User: A cysteine in a loop sits at the heart of this site on a bacterial TipAS antibiotic-recognition domain-containing protein. The binder is a 64-residue helical miniprotein.

Target: MAKPKLRPRRDAMVPSPYQEARDELFQQIMQCGVIGCHPEDQKEWFDATMVYLSNRYPELKAPEFTELRTLGERFAQPTKKQTQEAAAV

Starting binder: RSRRFFYLNLLRLFIRKVRRGPKDKKELYREYVRLLEEPARDDPEDERIVEKIIKVLRKVVRAL

How do they meet?

Expert: The binder's first helix runs across the target's Tyr52, Trp45 and Cys32 to an acidic patch around Asp41, while its second helix also reaches Cys32. All structures and binding outcomes here are computed, not measured.

User: The binder's Arg20, in helix 1, hydrogen-bonds to target His38 and forms salt bridges with Glu40 and Asp41. Should I expect arginine 20 to tyrosine to leave binding intact, or change it?

Expert: Change it, much for the worse, in the prediction. The mutant has no reliable bound position, probably because neutral tyrosine cannot replace those salt bridges.

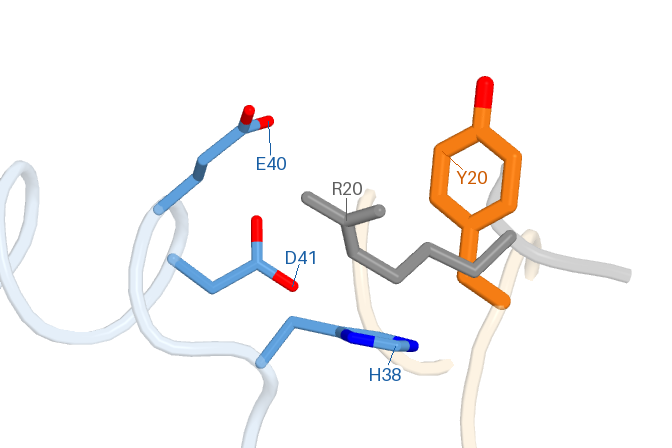
Arginine 20 to tyrosine, with the old side chain gray, the new one orange, and target His38, Glu40 and Asp41 blue. Only one of the repeated predictions is pictured each time, with dashes for its possible hydrogen bonds; only those that persist from model to model count as bonds in the text.

User: The binder's Pro39, in helix 2, makes no steady target contact. Could proline 39 to leucine give a tighter hold?

Expert: No, a far looser predicted hold, with no dependable docking. Contacts don't explain this, though proline may shape the helix in a way leucine cannot.

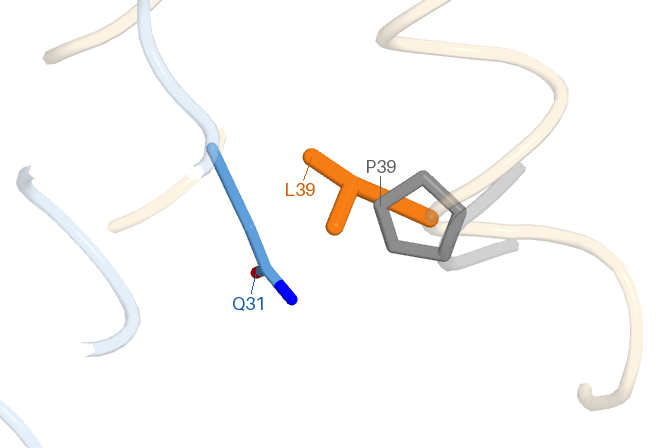
Proline 39 to leucine near target Gln31, with the mutant laid onto the parent's pose.

User: The binder's Leu13, in helix 1, nestles against target Cys32, Val34 and Trp45. Would swapping the parent for the leucine 13 to valine mutant improve our hit?

Expert: No, a large predicted setback. Valine keeps those partners, and binder Asn9 gains contact with Cys32 and a hydrogen bond to Trp45. However, binder Arg16 and Leu35 stop packing against target Glu44 and Cys32, respectively. The shorter side chain may change how the binder sits.

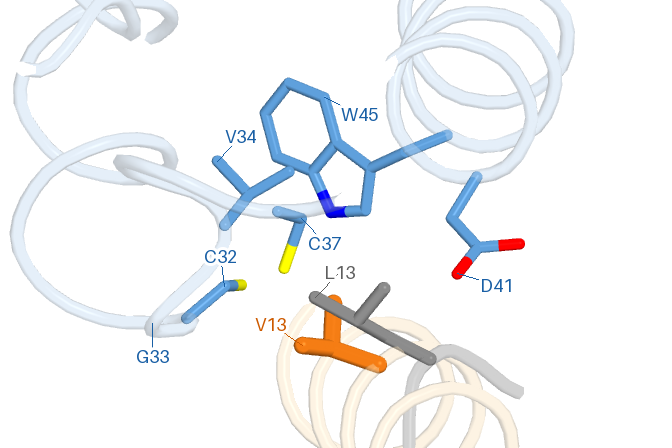
Leucine 13 to valine among target Cys32, Val34 and Trp45.

User: The binder's Ser2, in helix 1, grazes target Glu24, Tyr52 and Arg56, while its Glu47, in helix 3, has no steady target contact. What consequence do serine 2 to proline and glutamate 47 to arginine have together?

Expert: Predicted binding becomes stronger, and this mutant becomes the parent. Neither new residue steadily touches the target, so contacts don't explain the gain. Proline may suit the start of a helix, but either substitution could be responsible.

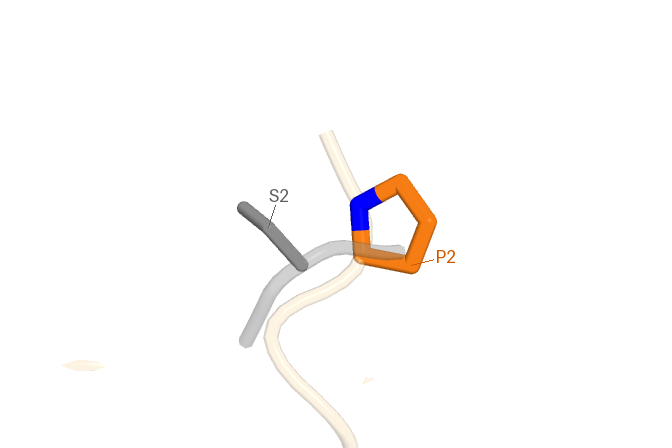
Serine 2 to proline, with the old binder laid onto the new pose and no target residue close enough to draw.

User: The binder's Phe5, in helix 1, lies against target Gln28, Ala48, Thr49 and Tyr52. Its Tyr32, in helix 2, hydrogen-bonds to the backbone of target Cys32. Tell me if phenylalanine 5 to leucine with tyrosine 32 to glutamine compromises binding.

Expert: Yes, predicted binding is badly compromised. Leucine retains only Tyr52, and glutamine bonds to the target's Gln31 backbone instead. Binder Phe6 gains Cys32, but binder Arg20 loses its hydrogen bond to His38 and its packing against Asp41. Losing the broad aromatic face at position 5 may matter, although the two effects can't be separated.

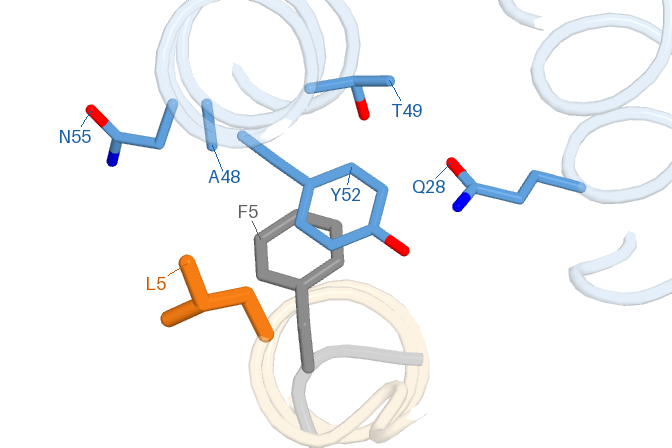
Phenylalanine 5 to leucine beside target Gln28, Ala48, Thr49 and Tyr52.

User: The binder's Arg3, in helix 1, has no steady target partner. Should I expect arginine 3 to glutamine, plus phenylalanine 5 to tyrosine in that same Tyr52 patch, to leave binding intact?

Expert: Expect a change, much for the worse. Tyrosine still meets Tyr52, but trades the other packing for hydrogen bonds to the target's Ala48 and Thr49 backbones and Thr49 side chain. The patch may prefer a nonpolar ring, though the glutamine could contribute.

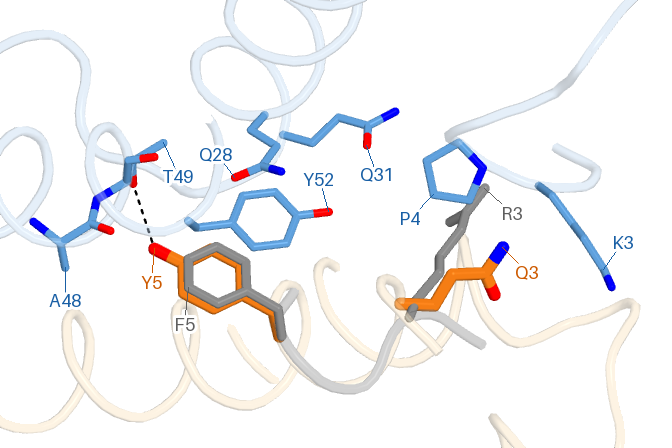
Phenylalanine 5 to tyrosine and arginine 3 to glutamine, with target Gln28, Ala48, Thr49 and Tyr52.

User: In helix 1, binder Asn9 touches target Trp45 and hydrogen-bonds to Thr49, while binder Leu10 rests on Cys32. Could asparagine 9 to isoleucine with leucine 10 to methionine tighten the hold?

Expert: No, the modelled hold is far looser, and no clear binding arrangement emerges. Isoleucine's side chain cannot make that hydrogen bond, and methionine may fit the cysteine less well. Either could be the cause.

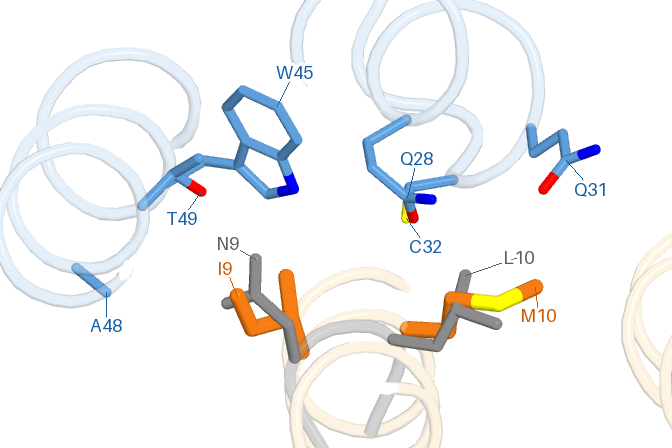
Asparagine 9 to isoleucine and leucine 10 to methionine near target Cys32, Trp45 and Thr49.

User: The binder's Arg1, just before helix 1, lies near the target's Arg56. Would swapping the parent for the arginine 1 to serine mutant improve our hit?

Expert: Yes, a predicted improvement. Serine makes no steady target contact, so the likely benefit is relief of repulsion between two positive charges. This mutant becomes the parent, retaining Pro2 and Arg47.

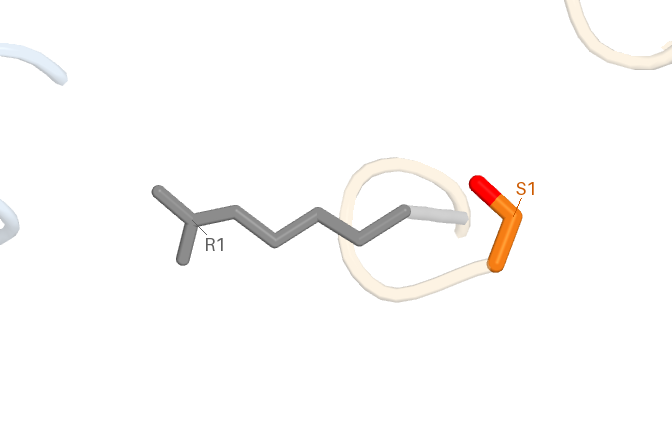
Arginine 1 to serine, with the old binder laid onto the new pose and no target residue within drawing range.

User: The binder's Leu35, in helix 2, leans on target Cys32. What consequence does leucine 35 to isoleucine have?

Expert: Computed binding becomes much weaker. Isoleucine leaves Cys32 and only brushes target Gln31, although binder Pro2 now meets target Arg56. Branching nearer the backbone probably puts its bulk out of the cysteine's reach.

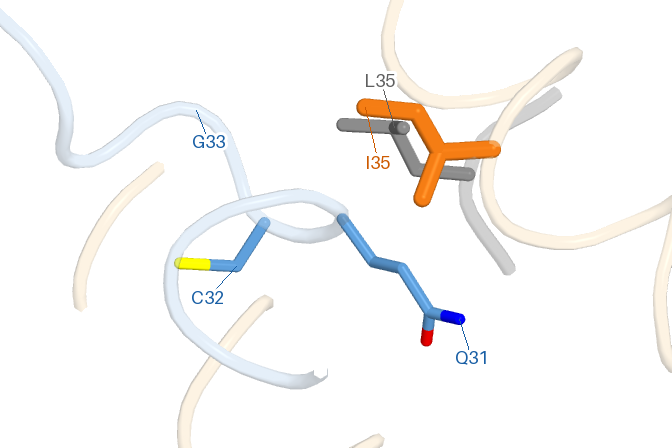
Leucine 35 to isoleucine beside target Gln31, Cys32 and Gly33.

User: Binder Leu10 touches target Cys32, while binder Pro39 has no steady partner. Tell me if leucine 10 to threonine with proline 39 to leucine compromises binding.

Expert: Yes, severely, in the prediction. Threonine keeps Cys32 and the new leucine meets target Gln31. Binder Pro2, Phe6 and Leu13 also gain target Arg56, Cys32 and Cys37, respectively, so added contacts need not mean a better design. The proline substitution fares badly alone and may account for this.

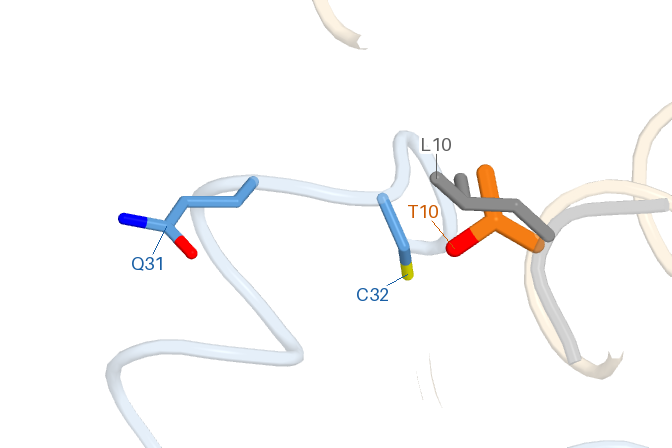
Leucine 10 to threonine next to target Gln31 and Cys32.

User: Back at binder Leu13, against target Cys32, Val34 and Trp45, should I expect leucine 13 to isoleucine to leave binding intact, or change it?

Expert: Change it, with a large predicted loss. Isoleucine keeps Trp45 but exchanges Cys32 and Val34 for target Cys37. Binder Phe5 gains target Gln28 and binder Asn9 gains Trp45, while binder Leu35 loses Cys32. As with valine, branching beside the backbone seems to suit this spot poorly.

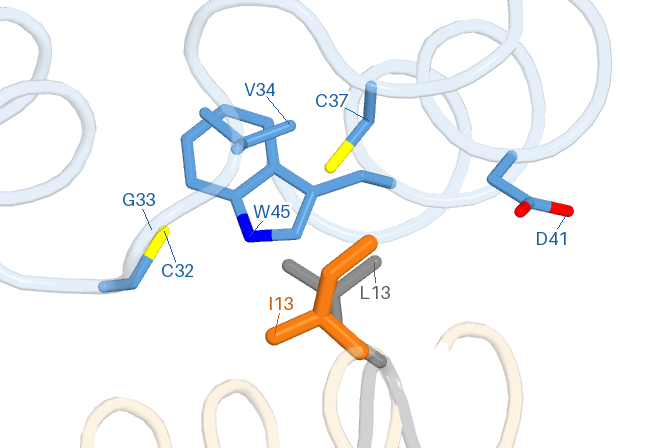
Leucine 13 to isoleucine among target Cys32, Val34, Cys37 and Trp45.

User: The binder's Leu11, in helix 1, makes no lasting target contact. Could leucine 11 to phenylalanine give a tighter hold?

Expert: No, a looser predicted hold. Phenylalanine makes none either, so contacts offer no explanation. The larger ring might disturb the binder's own packing.

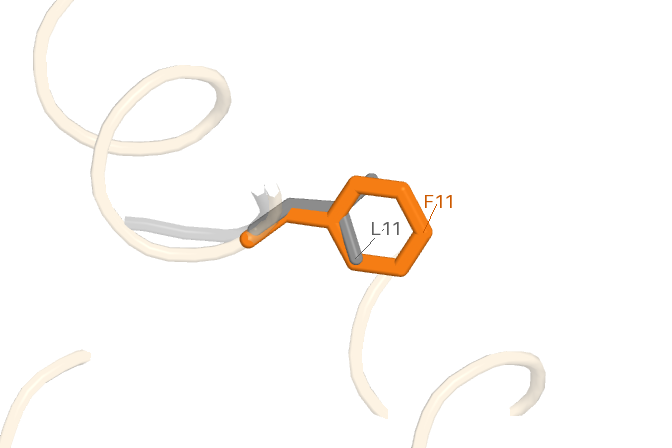
Leucine 11 to phenylalanine, with no target residue near enough to show.

User: Binder Lys17, in helix 1, hydrogen-bonds to the target's Gly33 backbone, beside the hydrophobic patch under binder Leu13. Would leucine 13 to valine with lysine 17 to isoleucine improve our hit?

Expert: No, a major predicted setback, with no trustworthy placement on the target. Valine is already costly alone, and losing lysine's hydrogen bond may add to that.

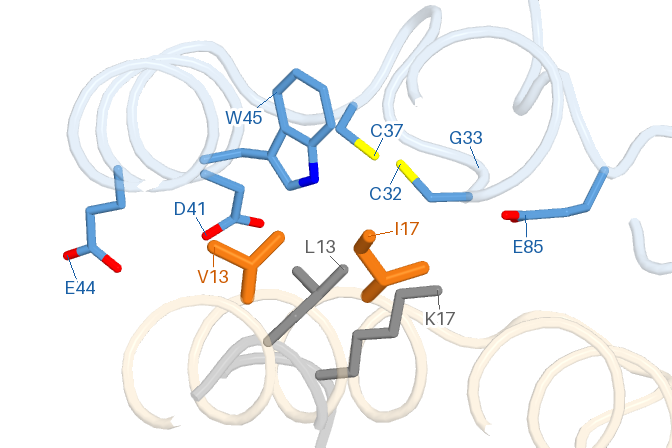
Leucine 13 to valine and lysine 17 to isoleucine near target Cys32, Gly33 and Trp45.

User: Neither Lys25 nor Pro39, in the binder's helix 2, steadily touches the target. What consequence does lysine 25 to alanine with proline 39 to leucine have?

Expert: Modelled binding becomes far weaker. Alanine makes no steady contact, the new leucine reaches target Gln31, and the binder shifts, its Leu35 losing Cys32. Every mutant with leucine at 39 fares badly, which points toward that substitution without clearing the alanine.

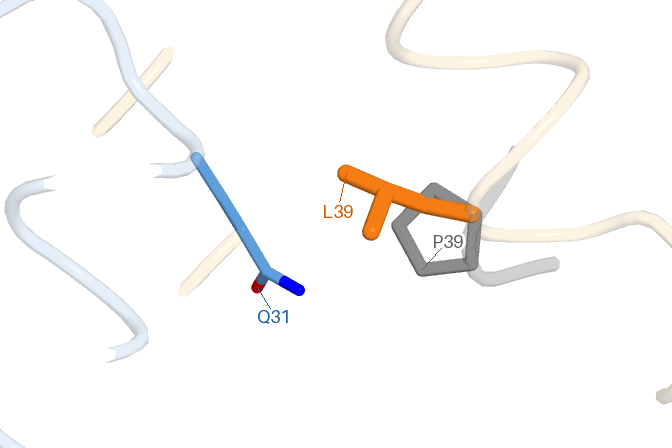
Proline 39 to leucine beside target Gln31.

User: Tell me if leucine 13 to phenylalanine, where the binder meets target Cys32, Val34 and Trp45, compromises binding.

Expert: Yes, predicted binding is heavily compromised, and the docking becomes uncertain. The ring is probably too bulky. Together with valine and isoleucine, it suggests that this patch needs leucine's shape as well as its hydrophobicity.

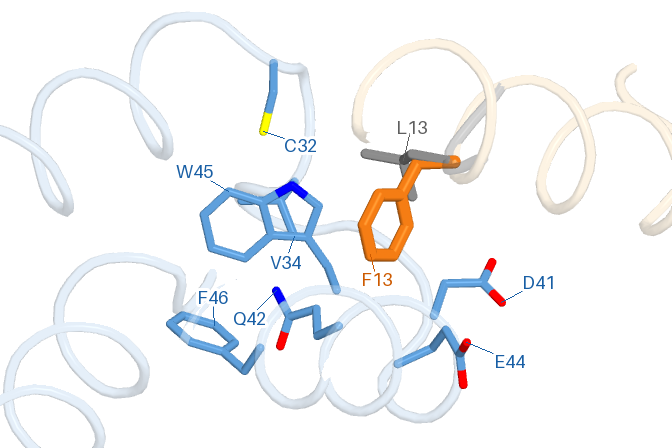
Leucine 13 to phenylalanine, laid onto the parent's pose, among target Cys32, Val34 and Trp45.

User: In helix 1, binder Arg12 forms a salt bridge with target Glu44, while binder Arg20 engages His38, Glu40 and Asp41. Should I expect arginine 12 to leucine with arginine 20 to alanine to leave binding intact?

Expert: Expect it to change, greatly for the worse. No convincing complex is predicted. Removing two positive charges facing an acidic surface is the likely cause, with each one's share unknown.

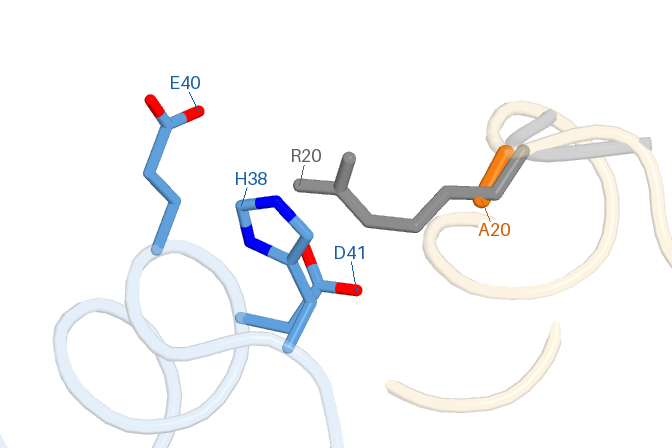
Arginine 20 to alanine, laid onto the parent's pose, near target His38, Glu40 and Asp41.

User: Binder Pro2 only skims target Tyr52 and Arg56. Could proline 2 to arginine, with arginine 20 to glutamine at the His38 and Asp41 contact, tighten the hold?

Expert: No, the computed hold is much looser, without a well-defined bound position. Glutamine can hydrogen-bond but cannot form salt bridges, and the new arginine may repel target Arg56. Either or both could matter.

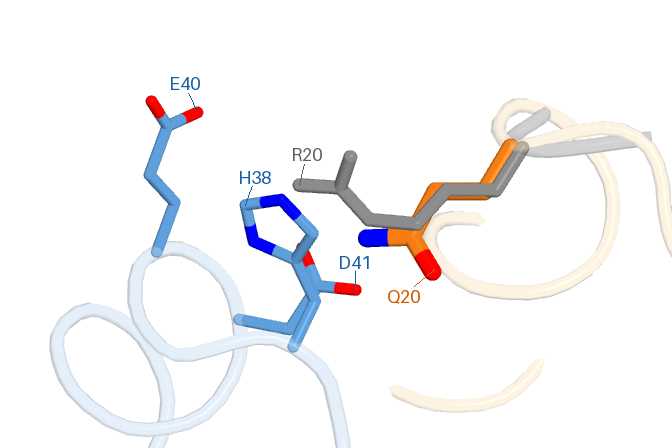
Arginine 20 to glutamine, laid onto the parent's pose, beside target His38, Glu40 and Asp41.

User: Which design comes out best?

Expert: The one carrying arginine 1 to serine, serine 2 to proline and glutamate 47 to arginine. Its predicted binding is far better than the starting binder's, and its interface is modelled with confidence.

Final binder: SPRRFFYLNLLRLFIRKVRRGPKDKKELYREYVRLLEEPARDDPEDRRIVEKIIKVLRKVVRAL

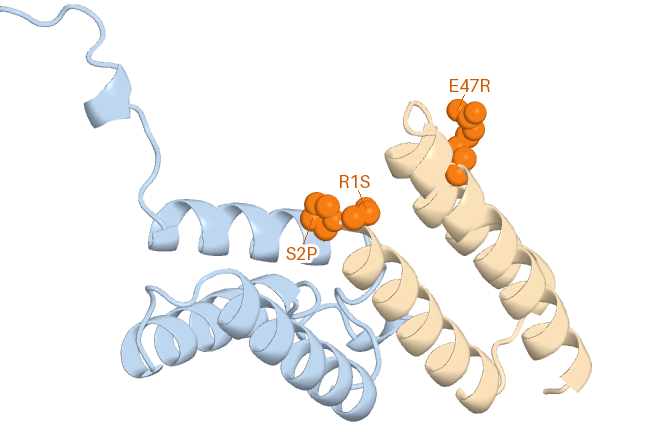
The whole final complex, with the target pale blue, the binder pale orange and side chains that differ from the start as orange spheres.

User: What does this target want from a binder?

Expert: The predictions favor a helix with closely fitted hydrophobic side chains followed by positive ones. Binder Phe5 covers target Ala48, Thr49 and Tyr52, and binder Phe6 lies on Gln28 and Gln31. The binder's Leu10, Leu13 and Leu35 surround target Cys32, with Leu13 also reaching Val34 and Trp45. Its Arg12, Arg16 and Arg20 pair with the target's acidic Glu40, Asp41 and Glu44 patch, while its Asn9, Lys17 and Tyr32 hydrogen-bond to target Thr49 and the loop backbone.

Single substitutions give the clearest support for keeping the binder's Leu13, Arg20 and Leu35, plus Pro39 and Leu11 outside the contact surface. The other interface preferences rest on paired substitutions or modelled contacts alone. The predictions favor avoiding altered branching at 13 and 35, extra bulk at 13, a neutral residue at 20, and positive charge near the target's Arg56.